Scientist: An arginine on one of the target's strands lies within reach of two binder loops. The target is a bacterial DUF1330 domain-containing protein, and the binder is a nanobody.

Target sequence: MSVYCIGRLTIRDPSWLEEYGPPTQDLVEKHGGRYLVRGGAMEQREGEGPLPDSMVMLEFPTKEQAIAWHEDPDYAPLRALRDSGSSLDFVLVEGTD

Starting nanobody: QVQLVESGGGSVQAGGSLRLSCAASGNTLSVYVYGWFRQAPGKEREGVAALFTIINKPYYADSVKGRFTVSLDNAKNTVYLQMNSLKPEDTALYYCAANNYLDDDDMLDASEYKYWGQGTQVTVSA

A model of the two together, with the target as the first chain:
């Protein structure tokens, strides 16, 4: 059963992306995950709440792999780096398969 | 390593439109910025438009604002430059470029970009 990680990102200062992007991609792949969405255009089709600055979506084959990625000690400094310039609302959701 | 291939160039009369495409391949997840640059005969290469993909924020040279639109199709890893109300002074060889992160002030600075396409010619006749 695939697990999806869905993030709503508010960016105050995007400079952290330079050092955050490539190693985070490597850690996601290390744990068997992949990016489904990494920013891009958003179109609000329903609802009146504000859109985030960016959306991210990851897919992992299992919940255990998603948690293992998120709790990887090598990710902790990268998460802190991201937090230095942004705020993330991040949830894991089990897929229907 | 990222590869960029432009297409969609051609000849058009003034007032016409063209859409340029830039297909990206390779390690495209290492790229947050795409840029369009142009070089007219006898002139220096200049920035035209750029897109900071993570927040979908476009940047435009003053000479093209309101006429050109940059966009990204994430599914195809393809960046577009929609060029409307074309003028003879838009005649140039147009290049697609890409880079990791760039500051706002560097988005239209060709010297900051690591990856480059080979260019597609746009010719606008009076």
């Amino acid at each position: 059963m695939s697990v999806y990680c869905i993030g709503r990102l508010t960016i105050r200062d995007p400079s952290w992306l330079e050092e955050y992007g490539p190693p985070t991609q490597d850690l996601v792949e290390k744990h068997g995950g992949r990016y489904l969405v990494r920013g891009g255009a958003m179109e609000q089709r329903e609802g009146e709440g504000p859109l985030p600055d960016s959306m991210v979506m990851l897919e992992f084959p299992t919940k255990e792999q998603a948690i293992a990625w998120h709790e990887d000690p090598d990710y902790a400094p990268l998460r802190a780096l991201r937090d230095s310039g942004s705020s993330l609302d991040f949830v894991l959701v089990e897929g229907t398969d | 390593q990222v590869q960029l291939v432009e297409s969609g160039g051609g000849s058009v009369q003034a007032g016409g439109s063209l859409r340029l495409s830039c297909a990206a391949s390779g390690n495209t997840l290492s790229v947050y910025v795409y840029g369009w640059f142009r070089q007219a005969p006898g002139k220096e290469r200049e920035g035209v438009a750029a897109l900071f993909t993570i927040i979908n924020k476009p940047y435009y040279a003053d000479s093209v604002k309101g006429r050109f639109t940059v966009s990204l199709d994430n599914a195809k890893n393809t960046v577009y430059l929609q060029m409307n109300s074309l003028k003879p002074e838009d005649t140039a060889l147009y290049y697609c470029a890409a880079n990791n992160y760039l500051d706002d002030d560097d988005m239209l600075d060709a010297s900051e970009y690591k990856y480059w396409g080979q260019g597609t010619q746009v010719t606008v006749s009076a």

What surrounds that arginine?

Colleague: That is the target's Arg38. The site also takes in a helical stretch with Leu17, Glu18 and Gln25, a loop from Gly39 to Ala41, and the strand residues Asp53 and Ser54. The binder's CDR1 and CDR2 both reach Arg38, while CDR3 meets the helical stretch. Numbering runs sequentially along each chain, without an antibody scheme. Every structure and binding effect here is a computer prediction, with nothing measured.

Scientist: The first trial is N99R, in the binder's CDR3. How does it fare?

Colleague: It is a predicted loss. Neither side chain keeps a steady contact with the target, so the effect looks indirect. The binder's Asn100 loses its hydrogen bond to the target's Glu18 backbone, and Tyr101 leaves the target's Pro14 and Ser15. New contacts with the target's Leu17 apparently do not compensate.

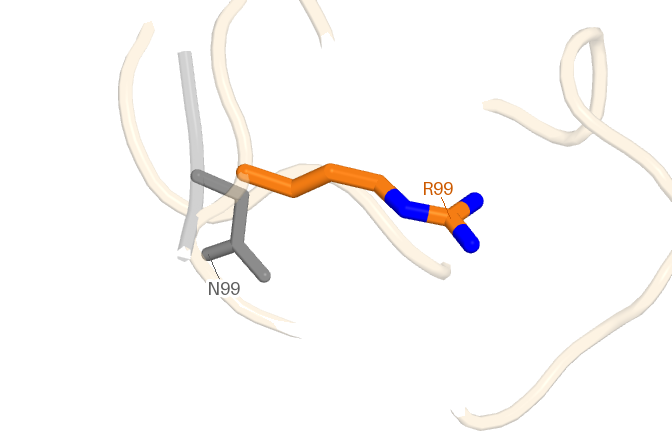
N99R is shown with no target residue near enough to draw; in close-ups the old side chain is gray, the new one orange and the target blue. These views use one predicted model apiece and draw its polar contacts as dashes; the text counts only contacts that most of the models share.

Scientist: What about I54L and I55L in CDR2, together with N100I in CDR3?

Colleague: The combination is expected to help, and becomes the running best. Leu54 keeps the backbone hydrogen bond to the target's Ser54 and stays against Leu17, trading Arg38 for Leu9 and Ile11. Leu55 adds the target's Ile11 to its Asp53 contact. Ile100 gives up a hydrogen bond to lie against the target's Glu18 and Pro22. More nonpolar contact is a plausible reason, but no single edit can take the credit.

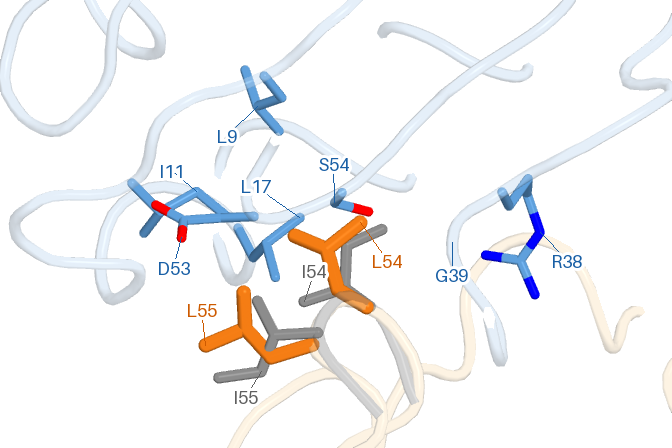
I54L and I55L are shown with the target's Leu9, Ile11, Leu17, Arg38, Asp53 and Ser54.

Scientist: And Y101H, in CDR3?

Colleague: That variant is a poorer predicted binder. Tyr101 spreads across the target's Pro14, Ser15, Leu17 and Glu18, whereas histidine keeps only Pro14 and Leu17. The smaller, more polar ring probably covers this helical surface less well.

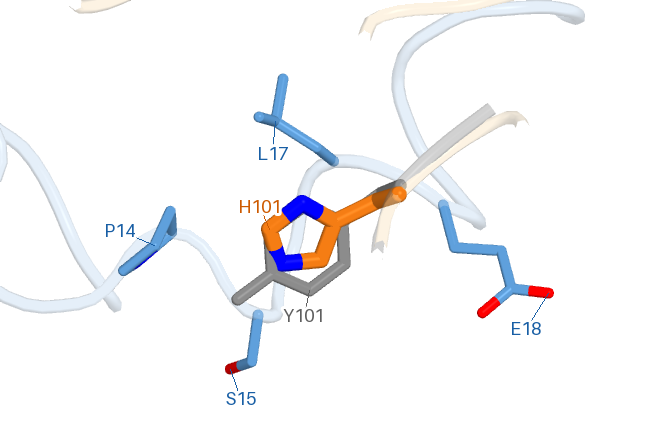
Y101H is shown with the target's Pro14, Ser15, Leu17 and Glu18.

Scientist: Over in CDR1, what does S30T do?

Colleague: Predicted binding is about the same, so serine stays. Either residue rests against the target's Pro22 and makes a backbone hydrogen bond to Gln25. In this setting, threonine's extra methyl group seems to make little difference.

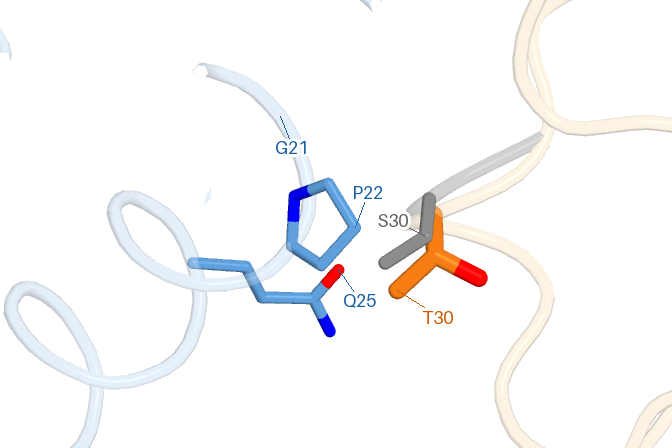
S30T is shown with the target's Gly21, Pro22 and Gln25.

Scientist: Y32F removes a hydroxyl group from CDR1. What follows?

Colleague: A predicted gain, and the edit is carried forward. The ring remains against the target's Leu17 and Arg38, though tyrosine's hydrogen bond to Arg38 goes, as do those from the backbone of the binder's Thr28 and Val31. The binder's Ser30 now bonds to Arg38 and the Gly21 backbone, and Leu29 reaches the target's Tyr35. Removing the hydroxyl may let the loop settle into a more favorable arrangement around the arginine.

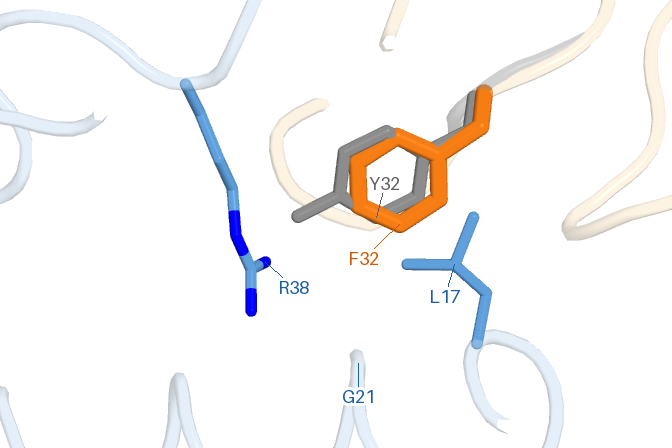
Y32F is shown with the target's Leu17, Gly21 and Arg38.

Scientist: What happens with F32L at the same position?

Colleague: It is predicted to bind far worse. Leucine still touches the target's Leu17 but no longer Arg38, and the binder's Ser30 loses its bond to that arginine too. An aromatic face can lie against arginine's flat, positively charged end, which leucine cannot imitate. The position seems to need a ring as well as a nonpolar surface.

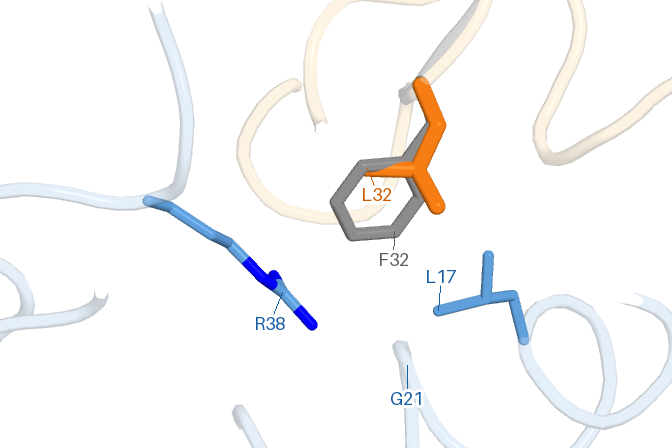
F32L is shown with the target's Leu17, Gly21 and Arg38.

Scientist: How do S30T, F32Y and I100T do together?

Colleague: They bring a large predicted loss. In the running best, Ser30 bonds to the target's Gly21, Gln25 and Arg38, Phe32 lies against Leu17 and Arg38, and Ile100 touches Glu18. The variant cannot be placed on the target with confidence, so it has no reliable contacts to compare, and the blame cannot be divided among the edits.

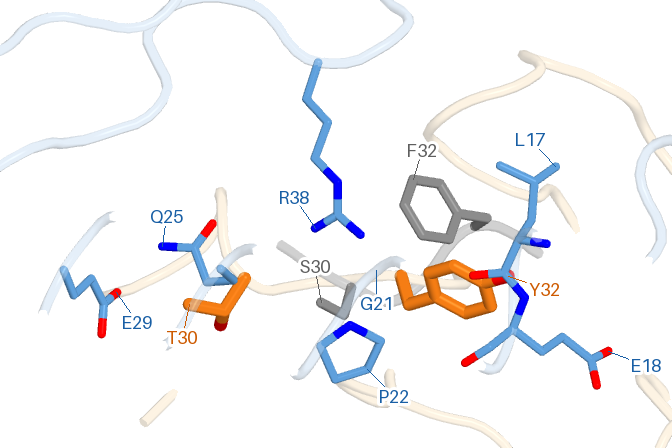
F32Y and S30T are shown with the target's Leu17, Gly21, Pro22, Gln25 and Arg38.

Scientist: Back in CDR2, what comes of L54F?

Colleague: It gives a better predicted binder, which becomes the running best. Phenylalanine keeps the target's Leu17 and the backbone hydrogen bond to Ser54. It lets go of Ile11 but reaches Trp16, Arg38, Gly39 and Val56. The broad ring appears to fill a largely nonpolar space between helix and strands more completely than leucine does.

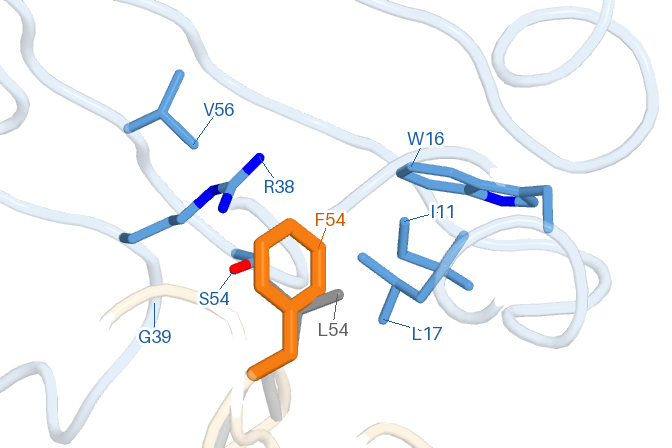
L54F is shown with the target's Ile11, Trp16, Leu17, Arg38, Gly39, Ser54 and Val56.

Scientist: Suppose that design takes S30T, F32Y and I100V?

Colleague: The set is expected to hurt. Thr30 keeps only the target's Pro22, without serine's hydrogen bonds, and the binder's Asn27 loses its bond to Gln25. Tyr32 and the CDR1 backbone bond to Arg38 again, while Val100 touches Glu18 and Pro22 as isoleucine does. This fits a preference for the Ser30 and Phe32 arrangement, though no edit is isolated. Nor can valine be ranked against threonine, since position 54 also differs between those trials.

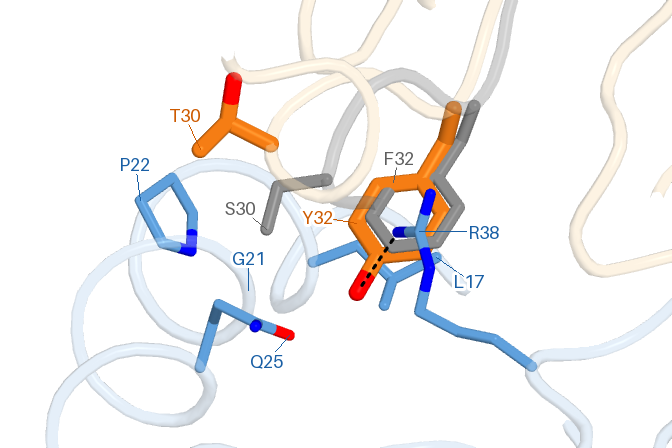
F32Y and S30T are shown with the target's Leu17, Gly21, Pro22, Gln25 and Arg38.

Scientist: What does L55Y do in CDR2?

Colleague: It is predicted to bind worse. Tyrosine keeps leucine's contacts with the target's Ile11 and Asp53 and adds Pro14, but the binder's neighboring Asn56 comes away from Gly40. The bulky ring may nudge the loop out of place, so touching more of the target need not help.

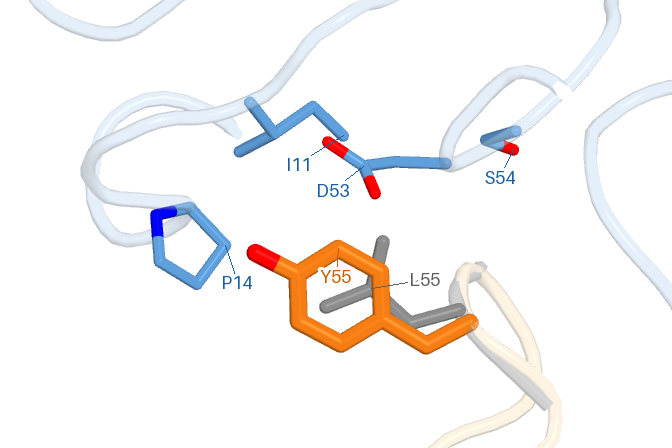
L55Y is shown with the target's Ile11, Pro14, Asp53 and Ser54.

Scientist: And I100L, in CDR3?

Colleague: The prediction is essentially unchanged, and isoleucine is kept. Both side chains lie against the target's Glu18 and Pro22, which suggests that this surface is tolerant of where the chain branches. The binder's Phe54 loses touch with the target's Gly39 at no evident cost.

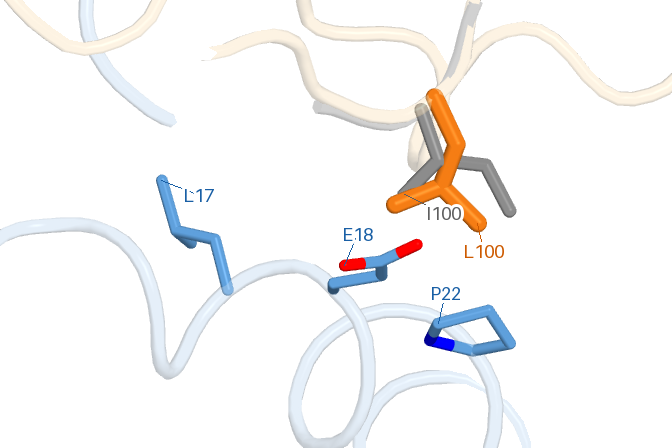
I100L is shown with the target's Leu17, Glu18 and Pro22.

Scientist: How does S30M fare in CDR1?

Colleague: It comes out as a predicted loss. Methionine lies along the target's Gly21, Pro22, Gln25 and Tyr35, but serine's hydrogen bonds to Gly21, Gln25 and Arg38 are gone. Those polar partners seem better served by a small hydroxyl-bearing residue than by a long nonpolar one.

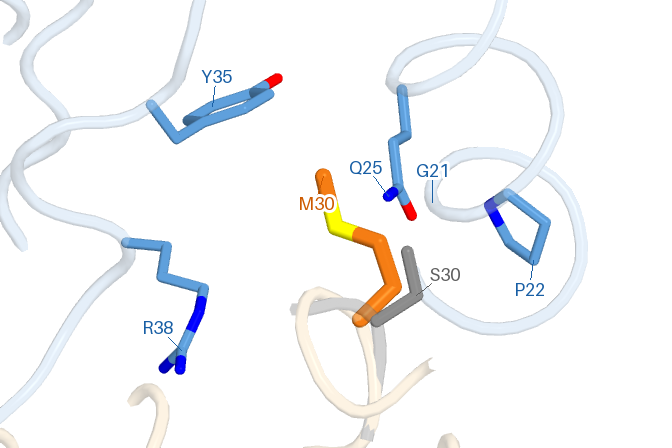
S30M is shown with the target's Gly21, Pro22, Gln25, Tyr35 and Arg38.

Scientist: What about L55F?

Colleague: That is expected to hurt. Phenylalanine keeps the target's Ile11 and reaches Pro14, but leaves Asp53. As with tyrosine, the binder's Asn56 loses the target's Gly40. Since both rings behave this way, their bulk is a likelier cause than tyrosine's hydroxyl.

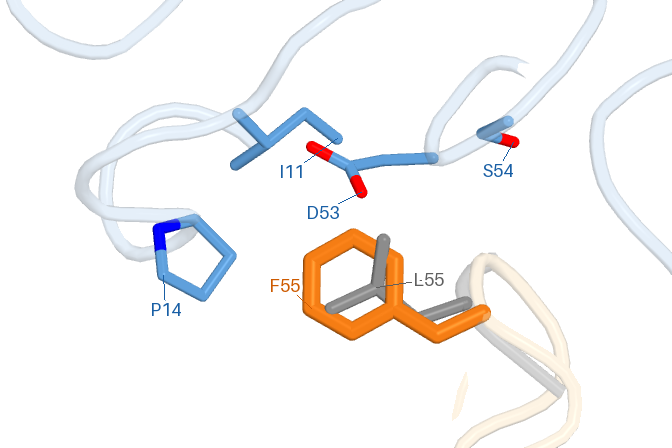
L55F is shown with the target's Ile11, Pro14, Asp53 and Ser54.

Scientist: And Y101L, in CDR3?

Colleague: The result is a far poorer predicted binder. Leucine holds the target's Ser15 and Glu18 but loses Pro14. The change also reaches CDR1, where Ser30 leaves the target's Pro22 and loses its bonds to Gly21 and Gln25. Taken with the histidine result, this suggests that tyrosine's broad ring helps seat the whole binder along the helical stretch.

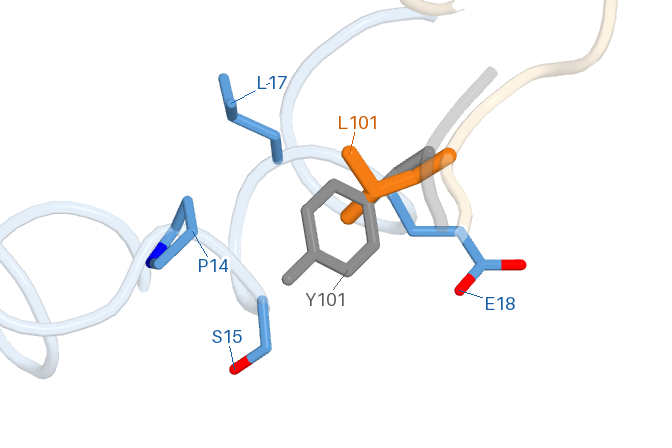
Y101L is shown with the target's Pro14, Ser15, Leu17 and Glu18.

Scientist: What does N56S do in CDR2?

Colleague: It leaves predicted binding about level and is not adopted. Asparagine rests against the target's Gly40 and Ala41, while serine hydrogen-bonds to their backbone. Either way of meeting this loop appears to serve.

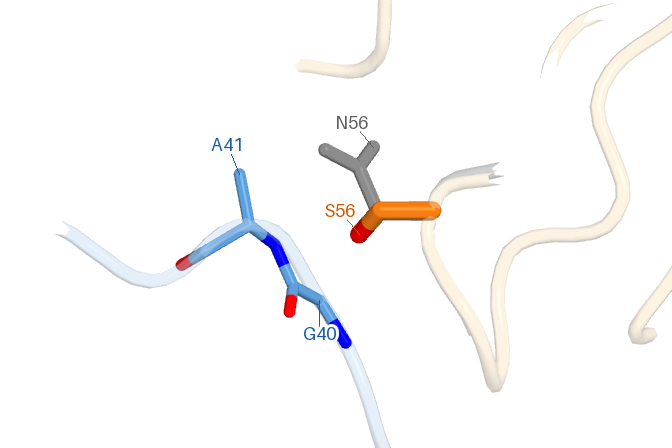
N56S is shown with the target's Gly40 and Ala41.

Scientist: How about L55S?

Colleague: There is no clear predicted change, so leucine remains. Serine only grazes the target's Ile11 and Asp53, while the binder's Phe54 picks up Ile11. That pickup also occurs with the rings at position 55, but here Asn56 keeps the target's Gly40. Leucine's own contacts seem dispensable, and leaving the loop undisturbed may matter more.

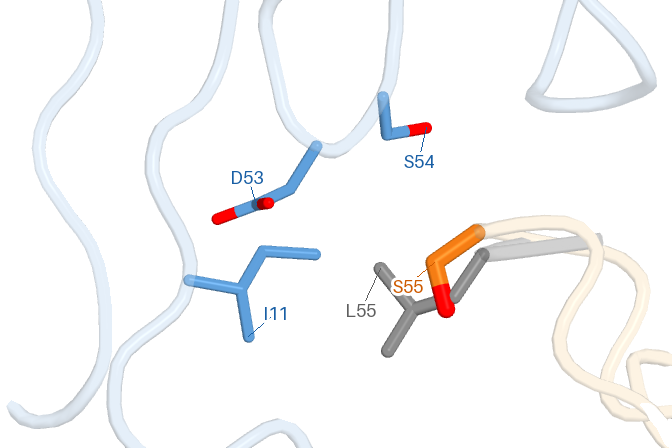
L55S is shown with the target's Ile11, Asp53 and Ser54.

Scientist: N56W puts a much larger side chain in CDR2. What is the outcome?

Colleague: It is predicted to bind about as well, and is not carried forward. Tryptophan lies against the target's Gly40 and Ala41 just as asparagine does. The binder's Thr53 loses its backbone bond to Gly40 and Phe54 leaves Gly39, while Tyr101 gains Leu17. These shifts may offset one another, and the position evidently has room.

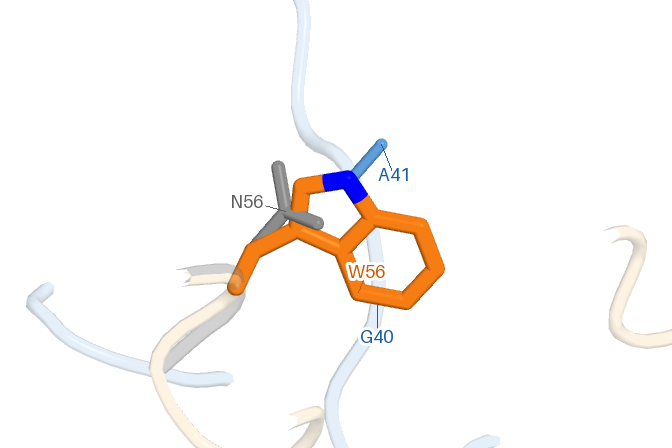
N56W is shown with the target's Gly40 and Ala41.

Scientist: And T53S, in the same loop?

Colleague: It is neutral in the prediction, and threonine stays. With either residue, the hydrogen bond runs from the binder's backbone to that of the target's Gly40, so the methyl group probably has little to contribute.

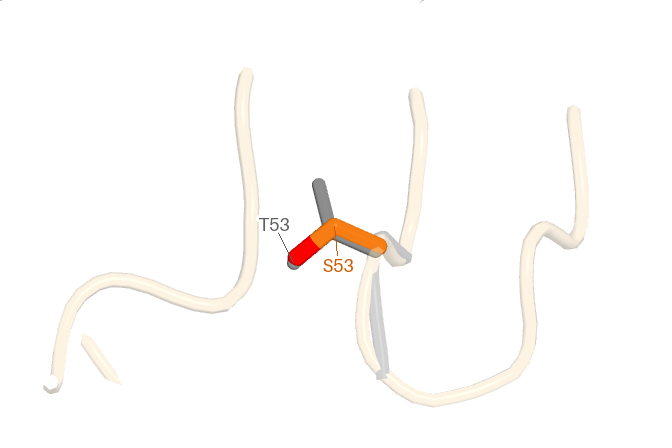
T53S is shown with no target residue near enough to draw.

Scientist: Which design is best overall?

Colleague: The one carrying Y32F, I54F, I55L and N100I, with position 54 reached by way of leucine. It is predicted to bind far better than the start, and its interface is modelled with confidence.

Final nanobody: QVQLVESGGGSVQAGGSLRLSCAASGNTLSVFVYGWFRQAPGKEREGVAALFTFLNKPYYADSVKGRFTVSLDNAKNTVYLQMNSLKPEDTALYYCAANIYLDDDDMLDASEYKYWGQGTQVTVSA

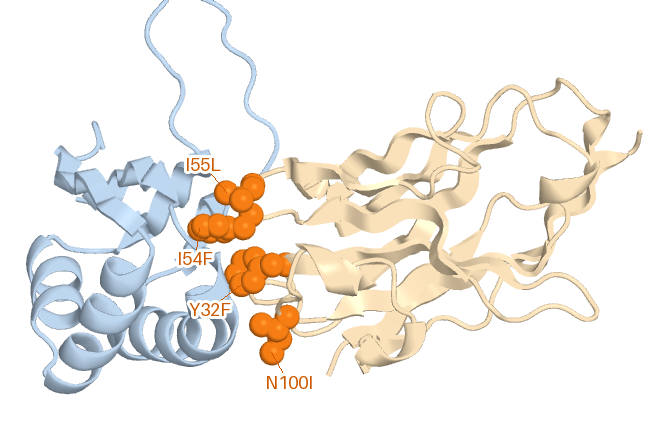
The whole final complex is shown with the target pale blue, the binder pale orange and the side chains that differ from the start as orange spheres.

Scientist: So what does this target want from a binder?

Colleague: The predictions favor aromatic rings at binder positions 32, 54 and 101. Phe32 lies against the target's Leu17 and Arg38, Phe54 fits among Trp16, Leu17, Arg38 and Val56 while its backbone bonds to Ser54, and Tyr101 covers Pro14, Ser15 and Glu18. They also favor a small polar residue at binder position 30, where serine bonds to the target's Gly21, Gln25 and Arg38.

Other binder positions look more forgiving. Position 100 takes isoleucine or leucine, though the benefit over asparagine is never isolated. Position 53 takes threonine or serine, 55 takes leucine or serine, and 56 accepts anything tried, from serine to tryptophan.

The predictions count against leucine at binder positions 32 and 101 most strongly. They also argue for avoiding histidine at 101, methionine at 30, arginine at 99 and aromatic rings at 55, and for leaving the hydroxyl off the ring at 32.